The target is a bacterial dodecin domain-containing protein, possibly just one domain of it, and the binder is a nanobody (VHH).

Target sequence: MKIETKYSYEKTWSLTSEADLLKIIAEEVGDADPEGTLVYIKEVIKTGKEITVGSCKFRVKKEEK

Starting nanobody: DVQLVESGGGLVQAGGSLRLSCAASGFTFTINTEYWGRQAPGKGREWVSGINLEDGKTYYASSVKGRFTISRDNAKNTLYLQMNNLKPEDTALYYCATLVLLEGPILILKMYWGQGTQVTVSS

Predicted complex (target, then binder):
Amino acid sequence: MKIETKYSYEKTWSLTSEADLLKIIAEEVGDADPEGTLVYIKEVIKTGKEITVGSCKFRVKKEEK
Amino acid sequence: DVQLVESGGGLVQAGGSLRLSCAASGFTFTINTEYWGRQAPGKGREWVSGINLEDGKTYYASSVKGRFTISRDNAKNTLYLQMNNLKPEDTALYYCATLVLLEGPILILKMYWGQGTQVTVSS
Repeated sequence: MKIETKYSYEKTWSLTSEADLLKIIAEEVGDADPEGTLVYIKEVIKTGKEITVGSCKFRVKKEEK
Repeated sequence: DVQLVESGGGLVQAGGSLRLSCAASGFTFTINTEYWGRQAPGKGREWVSGINLEDGKTYYASSVKGRFTISRDNAKNTLYLQMNNLKPEDTALYYCATLVLLEGPILILKMYWGQGTQVTVSS
């Protein structure tokens, strides 16, 4: 699963590594368990939905050729 | 609307014990984990402990492991922190927190915090 993020002040989505996803979660909501939270986020966004975490949105990257 | 209210703080001598409570109300949706955190004067926030509400798995910061015990009474919707062998460096404002998924036109993951209860450990 490839995940993109976009901060509210950004115009475009960026492909984001798992390490950076964990940092974003910890920083944006002050999370003590960002690994567990990321598992939950993946379950939500794998359906094609977006989720907002603080000032940052998460989504699954649409596959292209 | 989610509301978290802590109680049980106070002044205690080093080596003593306190039990903190966090009463929760107003849930629409939560993820499965509740937390205790603390903030000492002039310092940043520090996570202390967490409990997974689905399987009961617990997490502790290394600084409190073996001395603090997190638990929950689901019937009372109340989170507890038993603090034993308290040290002056445990002096802080203690607060509970829960991570909530807000379902509306957009999905928002938001951390809710209580106001905190003061714990002061004197030598």

Residues are numbered sequentially along each chain, not by an antibody scheme. The site on the target combines helix residues (Val29, Thr37, Tyr40, Ile41, Glu43, Val44), a strand from Ile51 to Val53, and loops carrying Asp31, Ala32, Asp33 and Lys49. The starting nanobody meets the helices and strand with its CDR3 loop, while its Tyr35 and Trp47 rest against the target's Ala32. All structures and outcomes here are computed predictions, not measurements, and real binding may differ.

What does phenylalanine in place of Leu99 do? This CDR3 leucine lies against the target's Val29 and Thr37.

Result: The variant ranks far lower than the starting design, which remains the running best. No reliable binding pose emerges, so contacts cannot explain the drop, though the ring may be too bulky here.

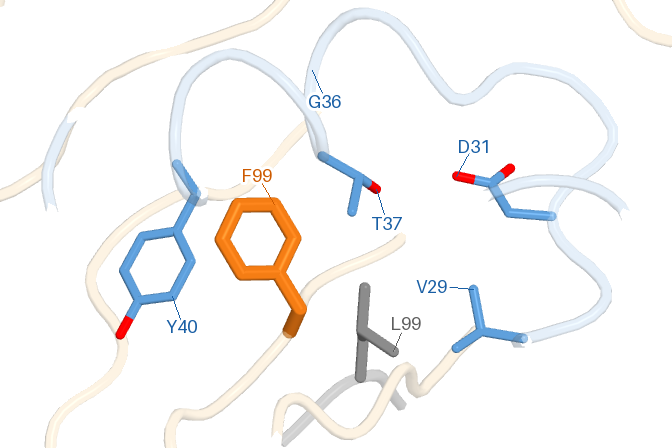
Phenylalanine (orange) in place of Leu99 (gray), with target residues including Val29, Thr37 and Tyr40 in blue. The close-ups each come from a single predicted structure, whose polar contacts are dashed; the text goes by what most predictions agree on, which may be fewer bonds.

In CDR2, Glu54 makes no lasting contact with the target. Does arginine in place of Glu54 matter?

Result: It ranks higher and becomes the running best. Arg54 forms a salt bridge with the target's Glu43, and the binder's Thr33 gains a hydrogen bond to the target's Asp33. The benefit may come mainly from removing a negative charge near Glu43.

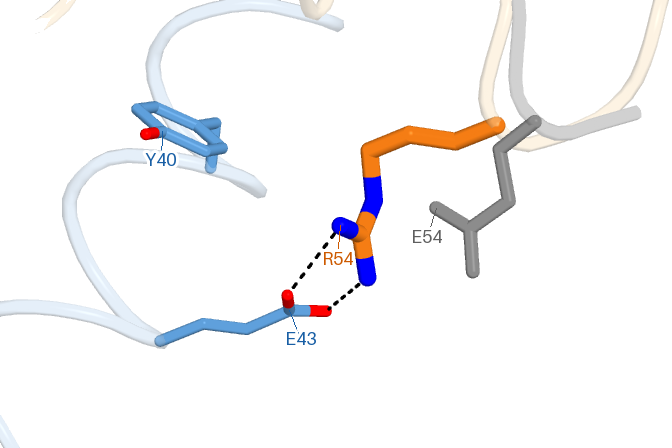
Arginine in place of Glu54 near the target's Tyr40 and Glu43, with the old binder laid onto the new pose.

With that arginine paired to the target's Glu43, how does lysine in place of Arg54 compare?

Result: The two rank about level, and arginine stays. Lys54 lacks the salt bridge and only grazes the target's Tyr40, which suggests that the bridge itself adds little.

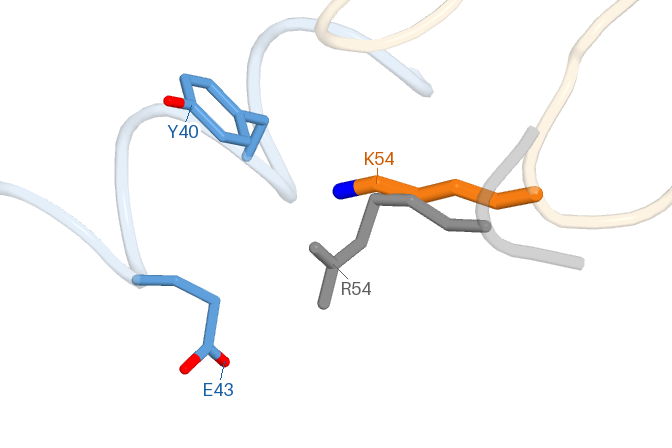
Lysine in place of Arg54, beside the target's Tyr40 and Glu43.

The next trial puts asparagine in place of Thr33, the CDR1 residue hydrogen-bonded to the target's Asp33. What follows?

Result: No real change is expected, so threonine is kept. Asn33 makes a hydrogen bond to the same aspartate and also rests against it, while the binder's Tyr35 loses its bond to that residue's backbone. Either small polar side chain seems to serve.

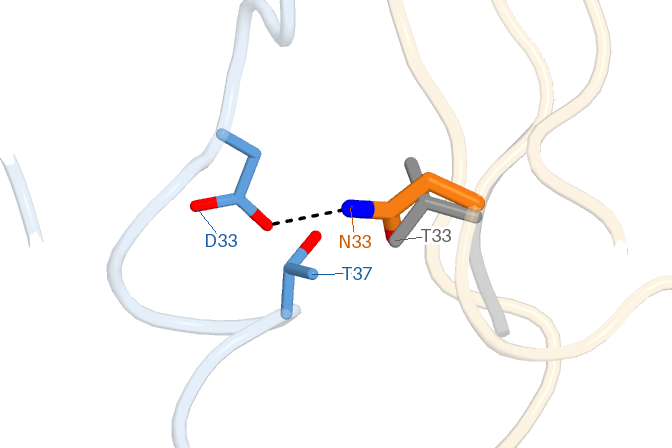
Asparagine in place of Thr33, with the target's Asp33 and Thr37.

Leu101 in CDR3 touches the target's Tyr40 and Ile51. How does tyrosine in place of Leu101 fare?

Result: It underperforms the running best by a wide margin in silico. Tyr101 keeps both contacts and reaches the target's Val44, but the binder's Thr33 loses its hydrogen bond to the target's Asp33. A rigid ring with a polar tip may fit poorly between helix and strand.

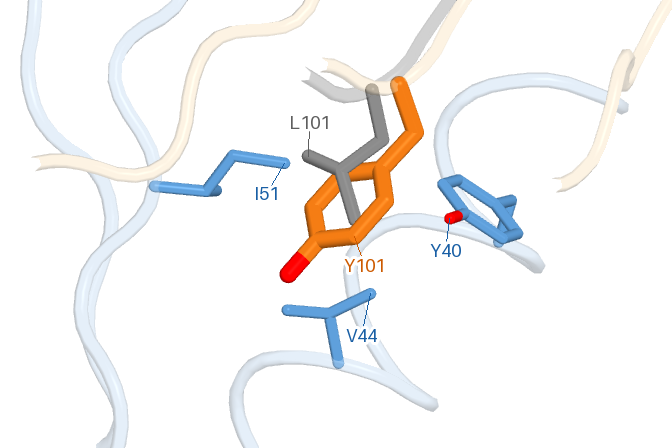
Tyrosine in place of Leu101, among the target's Tyr40, Val44 and Ile51.

What about valine in place of Asn32, a CDR1 residue that sits against the target's Gly36?

Result: This replacement is expected to help and is carried forward. Val32 lies against the target's Tyr40. Hydrogen bonds are lost from the binder's Thr33 and Tyr35 to the target's Asp33, and from its Trp47 to the backbone of the target's Gly30. Nonpolar contact with the tyrosine apparently outweighs them.

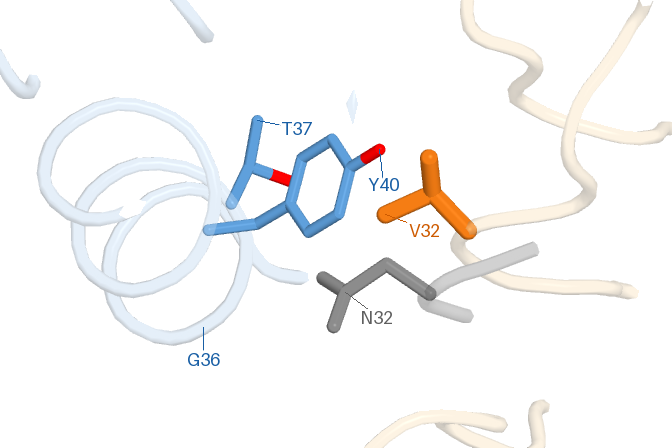
Valine in place of Asn32, near the target's Gly36, Thr37 and Tyr40.

Leu107 in CDR3 covers the target's Lys49 and Ile51 and shares a backbone hydrogen bond with its Thr52. What comes of threonine in place of Leu107?

Result: The design ranks lower, and leucine stays. Thr107 retains the backbone bond and the Ile51 contact but no longer reaches Lys49. The binder's Glu103 gains a salt bridge to that lysine, and its Tyr35 bonds to the target's Asp33 backbone, yet these seem not to repay the lost nonpolar coverage.

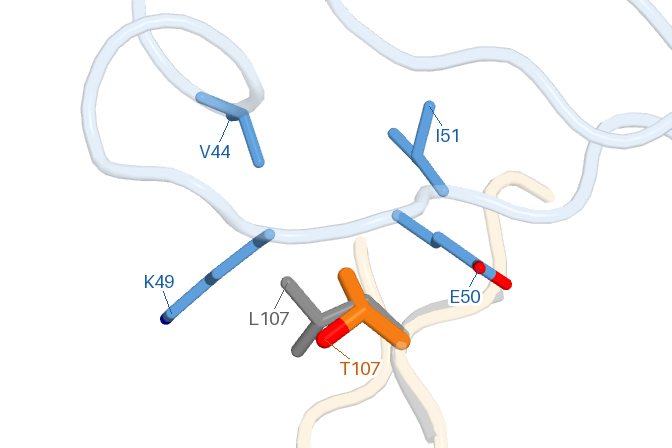
Threonine in place of Leu107, with the target's Lys49, Glu50 and Ile51.

Glycine in place of Arg54 removes the side chain that pairs with the target's Glu43. How does the design respond?

Result: Its standing hardly moves, and the running best keeps arginine. Gly54 has no persistent contact with the target. Since glycine and lysine each match arginine, the earlier gain probably reflects the departure of glutamate.

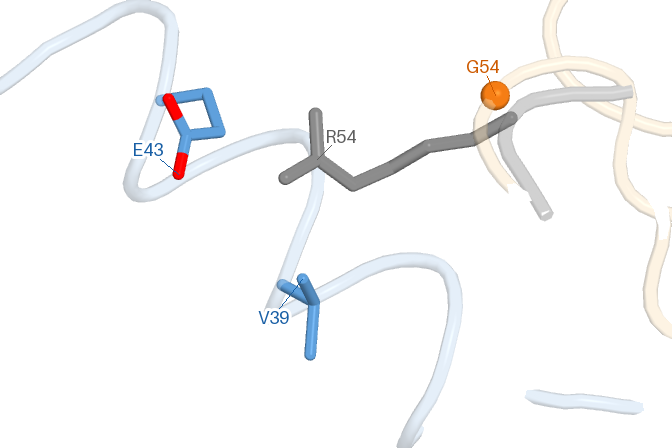
Glycine in place of Arg54, near the target's Val39 and Glu43.

Now that the binder carries Val32 and Arg54, what does phenylalanine in place of Leu99 do? The leucine still touches the target's Val29 and Thr37.

Result: Again it is expected to hurt badly, and it is dropped. This time there is a pose, with Phe99 against the target's Val29, Asp31 and Thr37. The ring may crowd a space better suited to leucine.

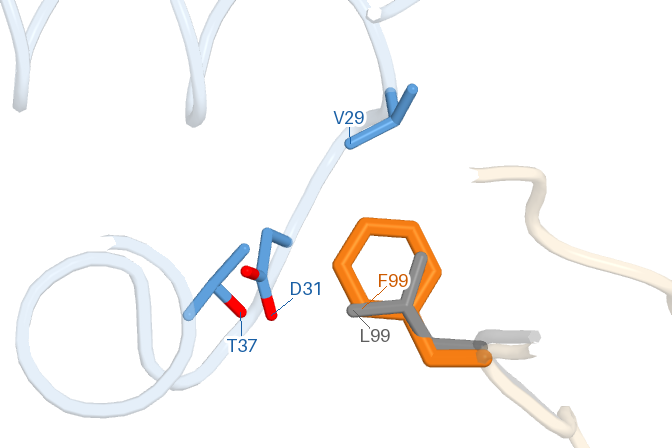
Phenylalanine in place of Leu99, with the target's Val29, Asp31 and Thr37.

How does methionine in place of Leu101 perform, where leucine spans the target's Tyr40 and Ile51?

Result: It roughly ties with the running best, which is unchanged. Met101 touches the same residues. The binder's Tyr35 gains a bond to the target's Asp33 backbone, while its Leu109 loses contact with the target's Ile51. A flexible nonpolar chain appears able to stand in for leucine.

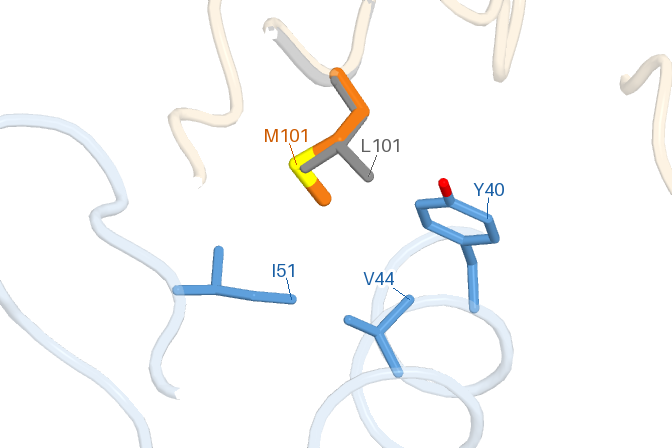
Methionine in place of Leu101, among the target's Tyr40, Val44 and Ile51.

And phenylalanine in place of Leu101, at that same contact with the target's Tyr40 and Ile51?

Result: This variant underperforms in silico and is set aside. Phe101 adds the target's Val44 to those contacts, and the shifts elsewhere match those seen with methionine. That points to the ring as the likely problem, with tyrosine's hydroxyl perhaps an extra cost.

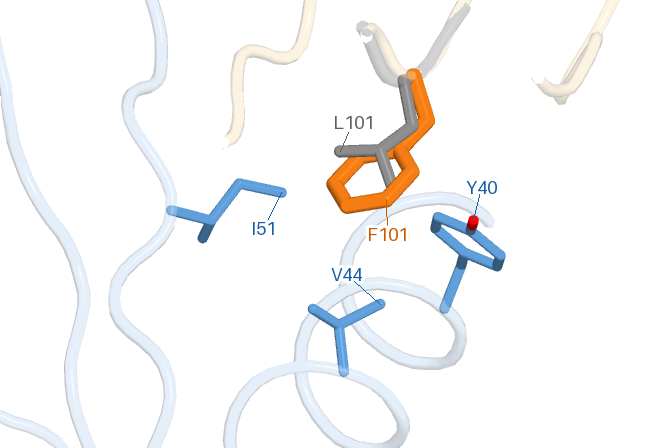
Phenylalanine in place of Leu101, beside the target's Tyr40, Val44 and Ile51.

Back in CDR1, Val32 leans on the target's Tyr40. What happens with glycine in place of Val32?

Result: Glycine ranks lower, so valine remains. Gly32 holds no stable contact, although the binder's Ile31 now meets Tyr40 and its Thr33 and Tyr35 regain hydrogen bonds to the target's Asp33. Valine's advantage over both glycine and asparagine suggests that a nonpolar side chain is useful here.

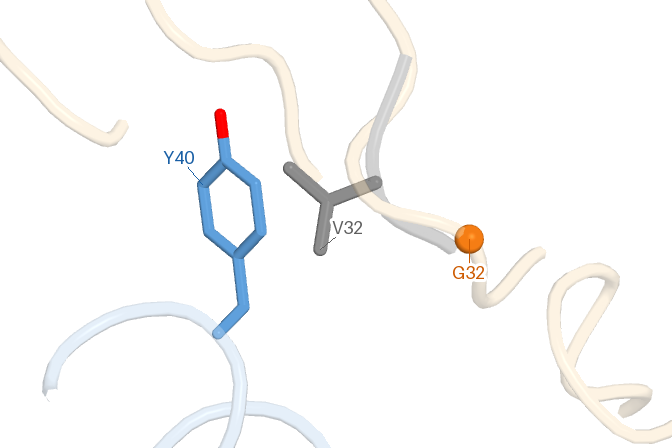
Glycine in place of Val32, next to the target's Tyr40.

Leu109 in CDR3 nestles among the target's Ile41, Ile51 and Val53, its backbone hydrogen-bonded to that of Thr52. What is the effect of phenylalanine in place of Leu109?

Result: The design ranks far lower, and leucine is retained. The binder cannot be placed with confidence, leaving no new contacts to interpret. One possibility is that the larger ring disrupts the close backbone pairing.

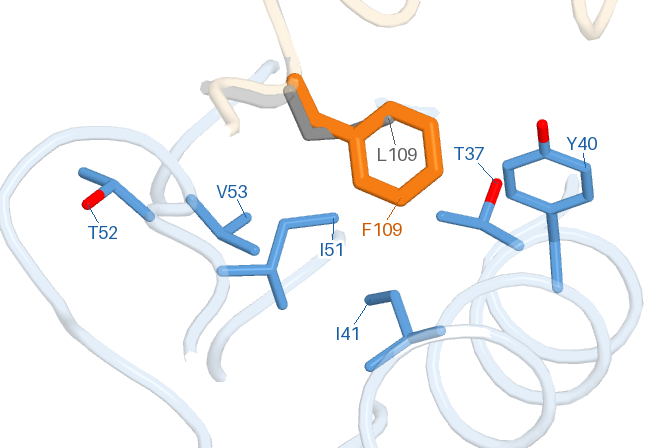
Phenylalanine in place of Leu109, with target residues including Ile41, Ile51, Thr52 and Val53.

In the running best, Met111 of CDR3 lightly brushes the target's Val29, Gly30 and Asp31. Where does leucine in place of Met111 rank?

Result: It outperforms methionine in silico and joins the running best. Leu111 settles against Val29 and Asp31, and the binder's framework residue Trp47 also gains contact with Asp31. The branched side chain probably fits this surface more snugly.

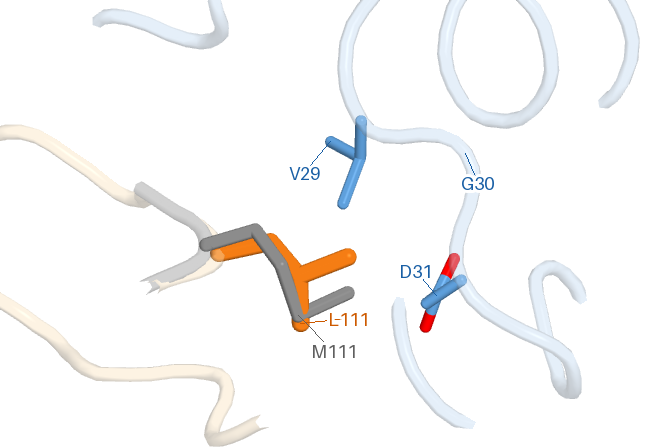
Leucine in place of Met111, near the target's Val29, Gly30 and Asp31.

Leu99 now rests on the target's Thr37. What does glutamine in place of Leu99 bring?

Result: It is expected to hurt greatly and is not kept. Gln99 forms a hydrogen bond to Thr37, but the binder's Tyr35 and Leu111 stop packing against the target's Asp31. The new bond may not cover the cost of burying a polar amide.

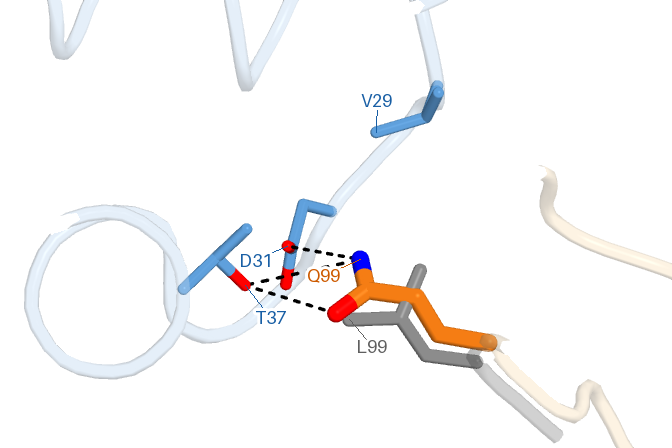
Glutamine in place of Leu99, with the target's Val29, Asp31 and Thr37.

What of threonine in place of Leu111, the residue lying against the target's Val29 and Asp31?

Result: The variant ranks far below the running best. Thr111 touches Val29 and hydrogen-bonds to its backbone, and the binder's Leu99 regains contact with Val29. However, neither Thr111 nor Trp47 packs against the target's Asp31, and the binder's Leu109 loses the target's Tyr40. Threonine is probably too short and polar for this spot.

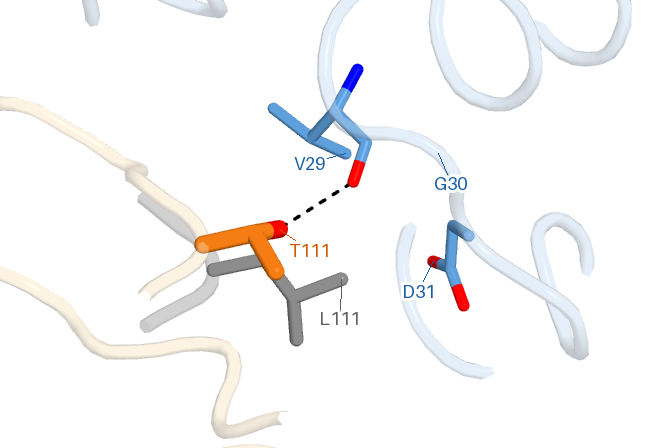
Threonine in place of Leu111, beside the target's Val29, Gly30 and Asp31.

The best design of the series carries valine in place of Asn32, arginine in place of Glu54 and leucine in place of Met111. It ranks far higher than the start, and its interface is predicted with confidence.

Final nanobody: DVQLVESGGGLVQAGGSLRLSCAASGFTFTIVTEYWGRQAPGKGREWVSGINLRDGKTYYASSVKGRFTISRDNAKNTLYLQMNNLKPEDTALYYCATLVLLEGPILILKLYWGQGTQVTVSS

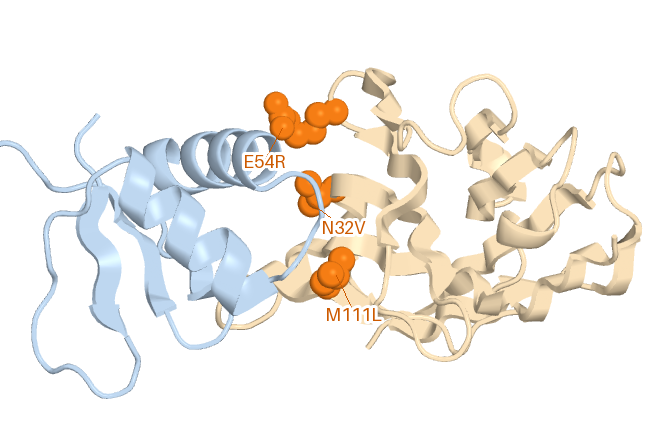
The whole final complex, with the target pale blue, the binder pale orange and the side chains that differ from the start as orange spheres.

Against this target, the predictions favor an interface carried by CDR3 leucines. Leu99 sits on the target's Thr37, Leu101 on its Tyr40 and Ile51, and Leu111 on its Val29 and Asp31. The binder's Leu107 and Leu109 pair with the backbone of the target's Thr52 and cover the nonpolar surface around it. Methionine does about as well as leucine at binder position 101, but less well at 111.

Outside CDR3, the predictions favor a small nonpolar side chain at binder position 32, facing the target's Tyr40, and accept threonine or asparagine at 33. Position 54 tolerates arginine, lysine or glycine. The binder's Tyr35 and Trp47 contact the target's Asp31 and Ala32, though no trial tests their importance.

The choices to avoid in the binder, as modelled, are aromatic rings at 99, 101 and 109, polar side chains at 99, 107 and 111, glycine or asparagine at 32, and glutamate at 54. Across these variants, well-fitted aliphatic side chains appear to count for more than added hydrogen bonds or salt bridges.